Designing a minibinder against the AP complex sigma subunit

A phenylalanine juts from a helix of the AP complex subunit sigma, the small chain of an adaptor that sorts membrane cargo, and several side chains of a helical, 77-residue minibinder gather around it. All structures and outcomes here come from computer prediction, and none has been tested by experiment.

The target sequence is: MIRFLLLQNRQGKTRIAKWFVPLKDEEKRRIEEEVHKAVTSRDSKMANILEYQSHKLVYRRYAGLFFSICIESADNELAHLEAIHLFVEILDHYFDQVCELDLVFNFHKVFLILEEFVLAGELQETSKKAILERLEELDKAPE

The starting binder is: MDEDLLRFLNNNLDEFENRPELYLDLAEEAGIDKEKIKELFLFAIETMRAFRRAIERGEDLEKLFRKYSRRYRRLTQ

This is the structural model for those sequences.
């Protein structure tokens, strides 16, 4: 189960966040700060997997952003790293080399894409083609 | 989604309305034309306000997602 996911810039601003466990706002802010510090302090040679609290944090850097997913210890780290890669590929499809501003200016599309990936903390779809087809249907749907 | 989206809106709308200079360097790095960046800013503010109002009123967001996705595509083409 995914507990949360974060897209943060290098300076520590959280651009996108999804929370799948109930947390108070002050705890969310604390987690955002702690995760940013943990992932940005790591050397590029280190594994993109670390312990966070009693769980696992997987992350990747892409386009000046840090994409982090917190998963329960029994979850598959590699599957979630591949999910980050797939998510970035989908963003690149819609934004032609996605940048930080695309996430903010078109936040509504980003949230829709995340809904195709994750439901109630579980990865839903891992096929790029299937996700793109569904998103195109939503784009073309009338009224 | 509504709680996470509302939190995004509350965290970003004030910054967009009051501190647009924070985004100018990012826009230049992204190769976005100055006139286009102004247009995108105004659109983003309009979009954020519309979504926040709809969430506060308990309205269905699906129509808003479609409406603003179509407008964004037209704006960026």
């Amino acid at each position: 189960m995914i507990r949360f996911l974060l897209l943060q810039n290098r300076q520590g601003k959280t651009r996108i966040a999804k929370w799948f466990v109930p947390l108070k706002d002050e705890e969310k802010r604390r987690i955002e700060e702690e995760v940013h510090k943990a992932v940005t302090s790591r050397d590029s040679k280190m594994a993109n997997i670390l312990e966070y609290q009693s769980h696992k944090l997987v992350y990747r850097r892409y386009a000046g952003l840090f994409f982090s997913i917190c998963i329960e210890s029994a979850d598959n780290e590699l599957a979630h790293l591949e999910a980050i890669h797939l998510f970035v590929e989908i963003l690149d499809h819609y934004f032609d080399q996605v940048c930080e501003l695309d996430l903010v200016f078109n936040f509504h599309k980003v949230f829709l894409i995340l809904e195709e990936f994750v439901l109630a903390g579980e990865l839903q779809e891992t096929s790029k083609k299937a996700i793109l087809e569904r998103l195109e249907e939503l784009d073309k749907a009338p009224e | 989604m509504d709680e996470d989206l509302l939190r995004f809106l509350n965290n970003n709308l004030d910054e967009f309305e009051n501190r647009p200079e924070l985004y100018l360097d990012l826009a230049e790095e992204a190769g976005i034309d100055k006139e286009k960046i102004k247009e995108l800013f105004l659109f983003a503010i309009e979009t954020m306000r519309a979504f926040r109002r709809a969430i506060e009123r308990g309205e269905d967001l699906e129509k808003l997602f479609r409406k603003y996705s179509r407008r964004y595509r037209r704006l960026t083409q």

That phenylalanine is the target's F105. Its neighbors F107, H108 and F111 continue the site, with charged residues such as R15, K18 and E100 around the edges. Each candidate is made from, and compared with, the best design so far, called the template. At first this is the starting binder, and all mutations are in the binder.

What does L5E do in the first helix? The candidate is predicted to bind more weakly. The leucine lies against the target's F107 and F111, whereas the glutamate keeps F111, leaves F107 and hydrogen-bonds to H108. Binder M1 also loses its contacts with the target's F111 and E115. In this setting the new bond apparently fails to repay the lost nonpolar contact, and the template stays.

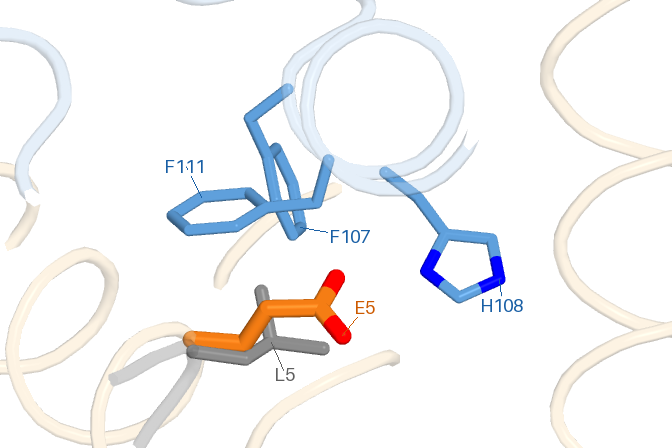
L5E beside the target's F107, H108 and F111, with the old side chain in gray, the new one in orange and target residues in blue. The close-ups each come from a single predicted structure, whose polar contacts are dashed; the description keeps to bonds found in a majority of the models.

How do L40F, E62D and F65H fare together? Predicted binding is essentially unchanged, so they are not kept. Phenylalanine at 40 meets the target's F105 as leucine does, and neither acid at 62 has a lasting contact. Histidine at 65 preserves the contacts with the target's H108 and L112 and adds a hydrogen bond to H108, with no net benefit for the set.

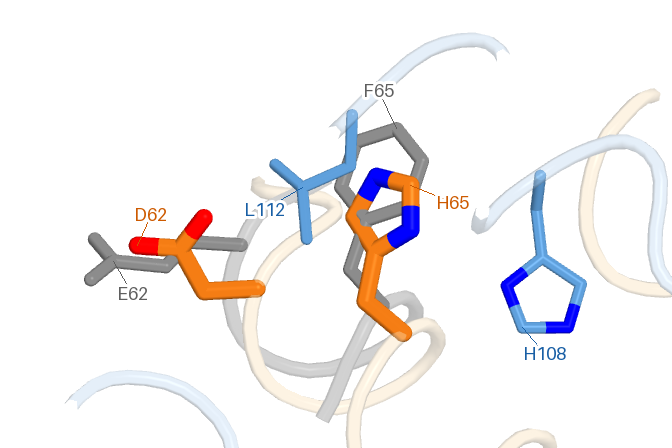
F65H and E62D, shown with the target's H108 and L112.

What happens with R7H, L26E and I37Q? This set is computed to be strongly unfavorable and is dropped. Binder R7 forms salt bridges with the target's D25 and E32 and rests against K28, while the shorter, mostly neutral histidine only grazes E32. Glutamate at 26 still touches the target's L101 but brings a negative charge close to E100. Glutamine at 37 gives up the isoleucine's contact with the target's F105. Any of these could contribute to the loss.

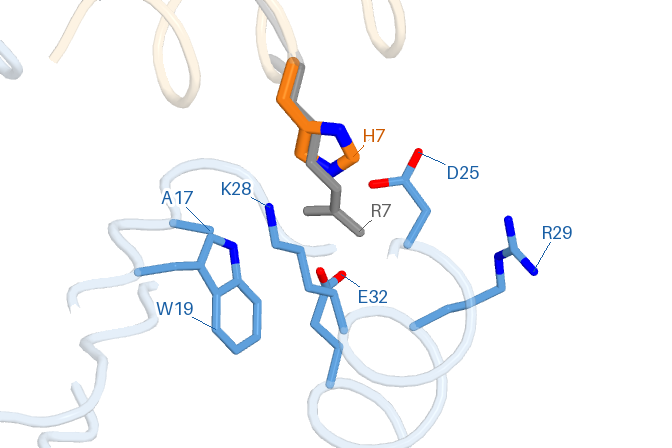
R7H among target residues including D25, K28, R29 and E32.

And D4W with T47V and F65I? The candidate is predicted to bind much more weakly and is discarded. It cannot be placed on the target reliably, so only the old contacts are known. Binder D4 makes a salt bridge with the target's K18 and a hydrogen bond to the backbone of W19, while T47 touches the target's F107, and F65 its H108 and L112. A bulky, uncharged tryptophan could not keep that salt bridge, which is a plausible but unproven cause.

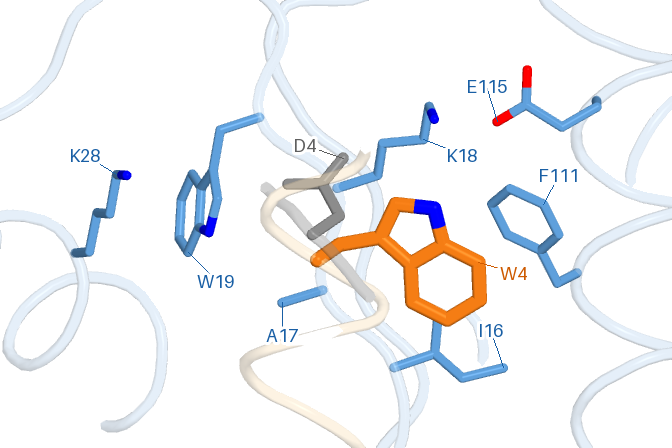
D4W near target residues including K18, W19, K28 and F111.

Where do F8M, E15A and Y23F lead? They lead to much weaker predicted binding, and the template stands. The ring of binder F8 spans the target's R15, I16, F107 and F111, but methionine reaches only the phenylalanines. Alanine at 15 loses a salt bridge to the target's R15. Phenylalanine at 23, lacking the hydroxyl, trades a hydrogen bond to the same arginine for contact with V104. The combined retreat from the target's R15 may explain the result.

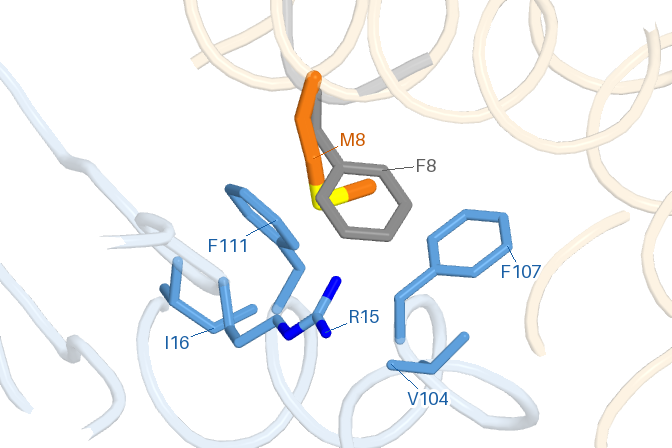
F8M with the target's R15, I16, V104, F107 and F111.

What is the effect of F8Y, F65Y and R70L? The computed effect is unfavorable, and none is retained. Tyrosine at 8 gains a hydrogen bond to the backbone of the target's V104 but loses I16, and tyrosine at 65 keeps the same partners as phenylalanine. Leucine at 70 forfeits the arginine's hydrogen bond to the backbone of the target's A141 and merely brushes P142. Binder F51 also leaves the target's F107. The cost cannot be assigned to one mutation.

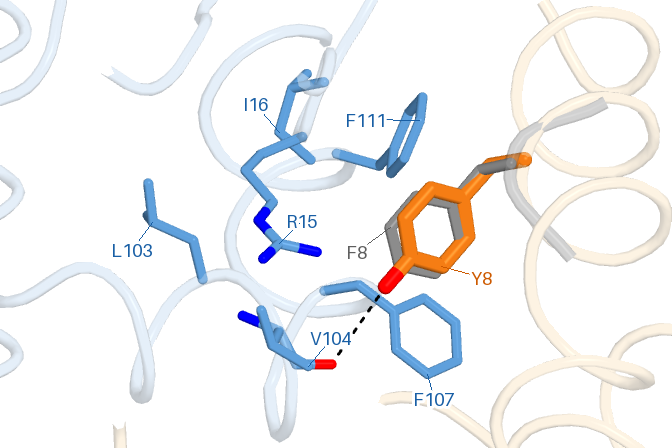
F8Y surrounded by target residues including R15, I16, V104, F107 and F111.

How does the binder respond to D25R in its second helix? Predicted binding stays about level, and the template is unchanged. Neither the aspartate nor the arginine has a steady partner on the target, which probably explains why reversing the charge matters so little.

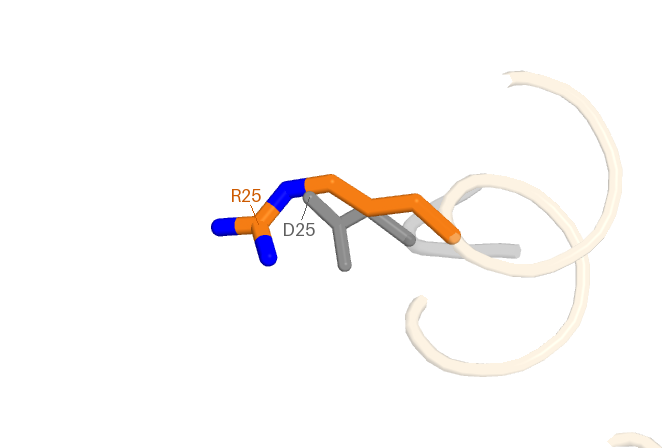
D25R, with no target residue close enough to be drawn.

What comes of M1Q, M48L and F65Q? This candidate is predicted to bind more weakly and is set aside. Glutamine at 1 exchanges the methionine's contacts with the target's F111 and E115 for a hydrogen bond to K18. Leucine at 48 still meets the target's F107, while glutamine at 65 keeps H108 but loses L112. Reduced nonpolar contact is one possible reason, though the mutations are not separated.

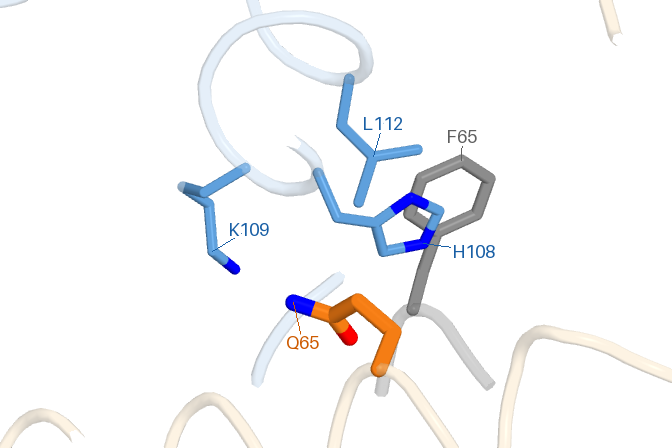
F65Q beside the target's H108, K109 and L112.

What about M1I alone? It is computed to be unfavorable, so methionine stays. Both side chains lie against the target's F111 and E115, and the contacts offer no explanation for the difference.

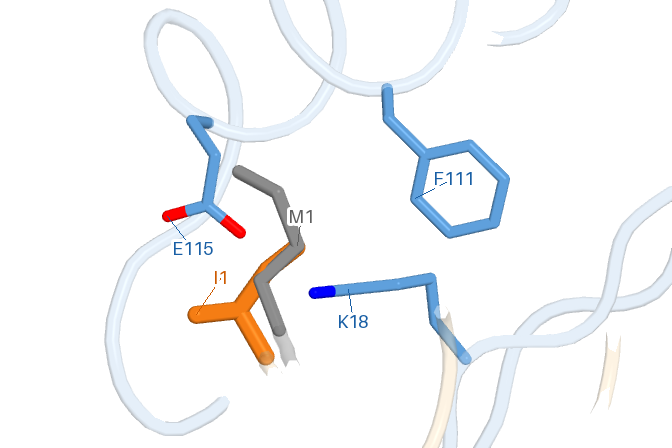
M1I with the target's K18, F111 and E115.

What does F41K do in the third helix? It makes no real difference to predicted binding and is not adopted. The phenylalanine rests on the target's F105, which the lysine hardly reaches. Meanwhile binder Y23 and M48 gain contact with the target's V104 as binder F16 loses it. This ring seems dispensable, perhaps because other binder residues also surround the target's F105.

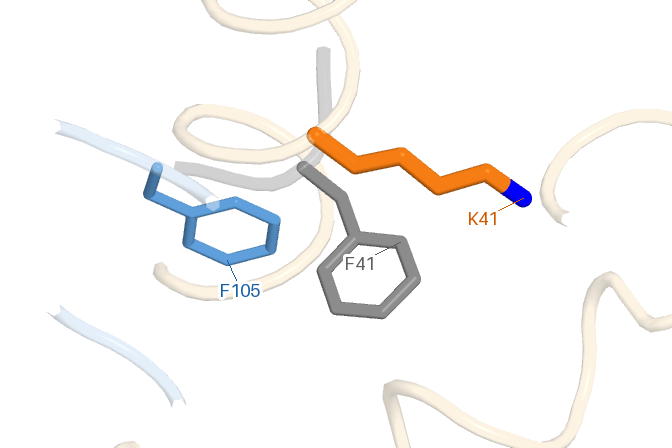
F41K next to the target's F105.

How do L5E, Y23F and F65H behave in combination? The candidate is predicted to bind more tightly and becomes the template. Glutamate at 5 again leaves the target's F107, keeps F111 and hydrogen-bonds to H108. Phenylalanine at 23 gives up the bond to the target's R15 and settles against L101 and F105, nonpolar partners that suit its ring. Histidine at 65 moves off the target's L112 to lie along N106, H108 and K109.

L5E is computed to be unfavorable alone, and the other mutations appear earlier in sets with no predicted gain. The benefit therefore seems to depend on context, and no single mutation can claim it.

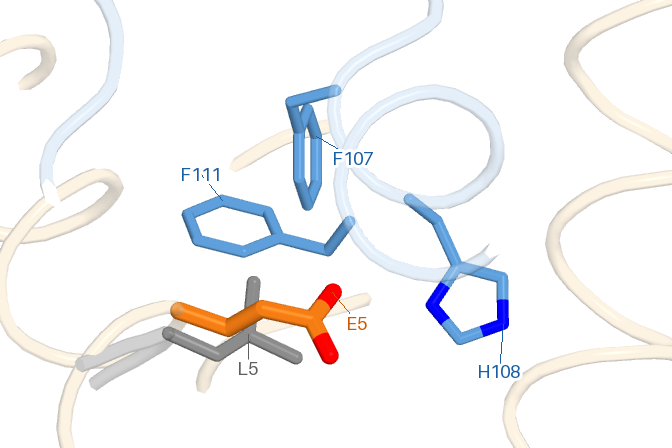
L5E with the target's F107, H108 and F111.

What follows from A44V? This mutation is computed to be favorable and is carried forward. The valine's own contacts do not explain why, since it only skims the target's F105, which the alanine lies against. Elsewhere, binder T47 gains contact with that ring as binder F23 and L40 lose it, and binder E62 forms a salt bridge with the target's K109 and touches L112. The larger, branched side chain may act indirectly by shifting how the helices sit.

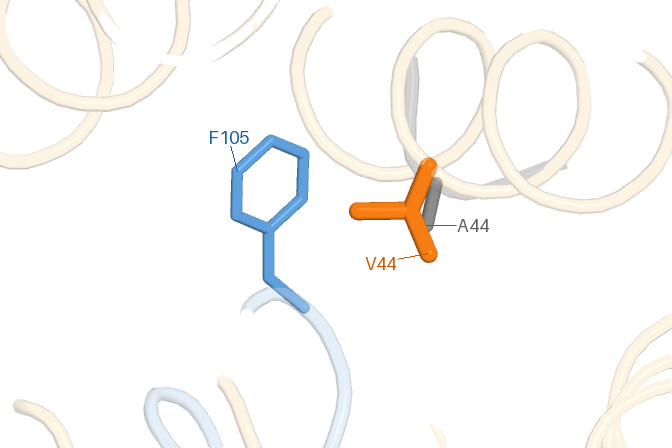
A44V beside the target's F105.

What is the result of L9F, I32V and Y72A? Predicted binding is far weaker, and the template is kept. Phenylalanine at 9 meets the target's F107 as leucine does, but the shorter valine at 32 almost loses L101. Binder Y72 lies against the target's L101 and F105 and hydrogen-bonds to D102, whereas alanine retains only F105. Uncovering L101 and losing that bond are plausible causes, though crowding at position 9 cannot be excluded.

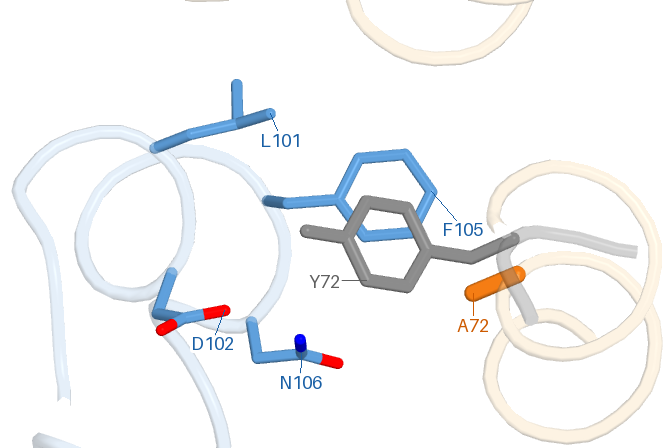
Y72A with the target's L101, D102, F105 and N106.

How do E3R, E29R and T47M play out? Together they are predicted to bind more tightly, and all enter the template. Arginine at 3 gives up the glutamate's salt bridge with the target's K28 and finds no regular partner. Arginine at 29 turns a repulsion with the target's E100 into a salt bridge, although it sits near the positive R15. The longer methionine at 47 reaches the target's F107 as well as F105, and binder F23, L40 and V44 close in on F105. The charge match and fuller packing probably outweigh the losses, which include the salt bridge of binder E62.

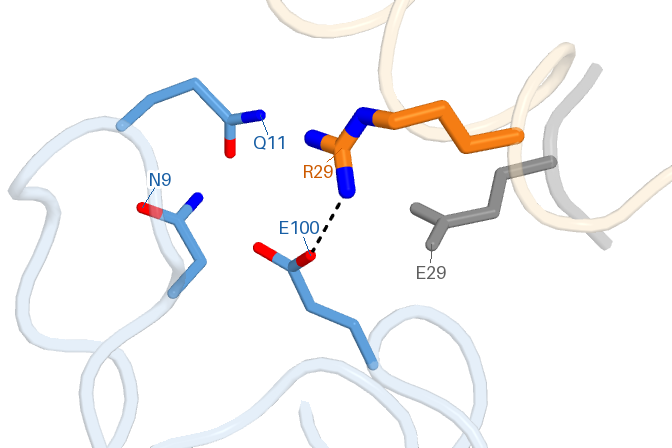
E29R with the target's N9, Q11 and E100.

What does M1Q do by itself on this template? Predicted binding hardly moves, and methionine is retained. The methionine touches the target's F111, L112 and E115, while glutamine keeps only E115, so those nonpolar contacts seem to add little here.

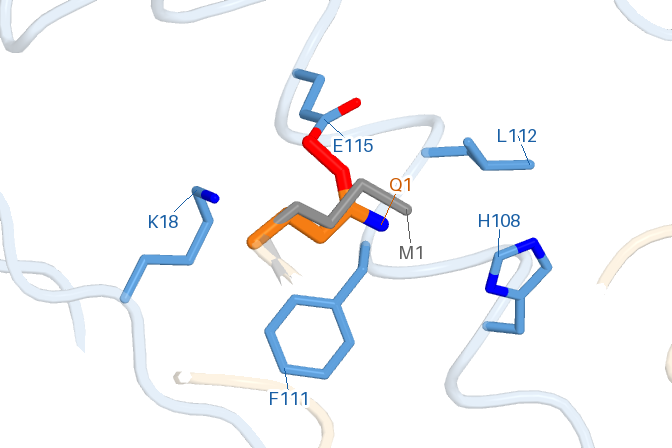
M1Q near target residues including F111, L112 and E115.

And M1H? It is computed to be about neutral, leaving the template as it is. Histidine likewise touches only the target's E115, again suggesting that this template depends little on its first side chain reaching F111 and L112.

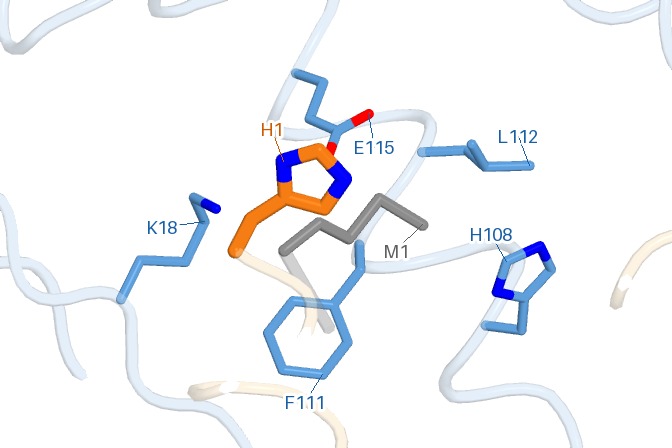
M1H near target residues including F111, L112 and E115.

The best design overall carries E3R, L5E, Y23F, E29R, A44V, T47M and F65H. It is predicted to bind far more tightly than the starting binder, with a confidently modelled interface.

Its sequence is: MDRDELRFLNNNLDEFENRPELFLDLAERAGIDKEKIKELFLFVIEMMRAFRRAIERGEDLEKLHRKYSRRYRRLTQ

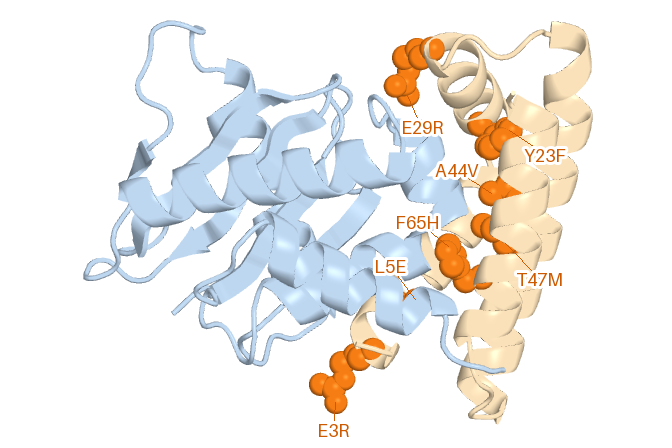
The final complex, with the target in pale blue, the binder in pale orange and the side chains that differ from the start as orange spheres.

So what does this target want from a binder? The predictions favor nonpolar cover over its L101, F105, F107 and F111. Binder F23, L26 and I32 cover L101, L40, F43 and V44 gather at F105, M47 bridges F105 and F107, and F8 reaches from I16 to F107 and F111. Tyrosine suits binder position 72, offering a ring for L101 and F105 and a hydrogen bond for D102.

Around that core, the predictions favor complementary polar groups: acids at binder 4 and 15 for the target's K18 and R15, arginine at 7 for its D25 and E32, and arginine at 29 for its E100. Binder E5 and H65 suit the target's H108, but their predicted benefit appears only together with F23. Binder positions 25 and 41 tolerate the changes tried, and position 1 accepts glutamine or histidine in the final design, although isoleucine is computed to be unfavorable in the starting one.

The predictions argue against removing the charges at binder 4, 7 and 15, replacing F8, shrinking I32 or Y72, or putting an acid at 26 beside the target's E100. These cautions all come from grouped mutations, so they are firmer for the combinations than for any single position.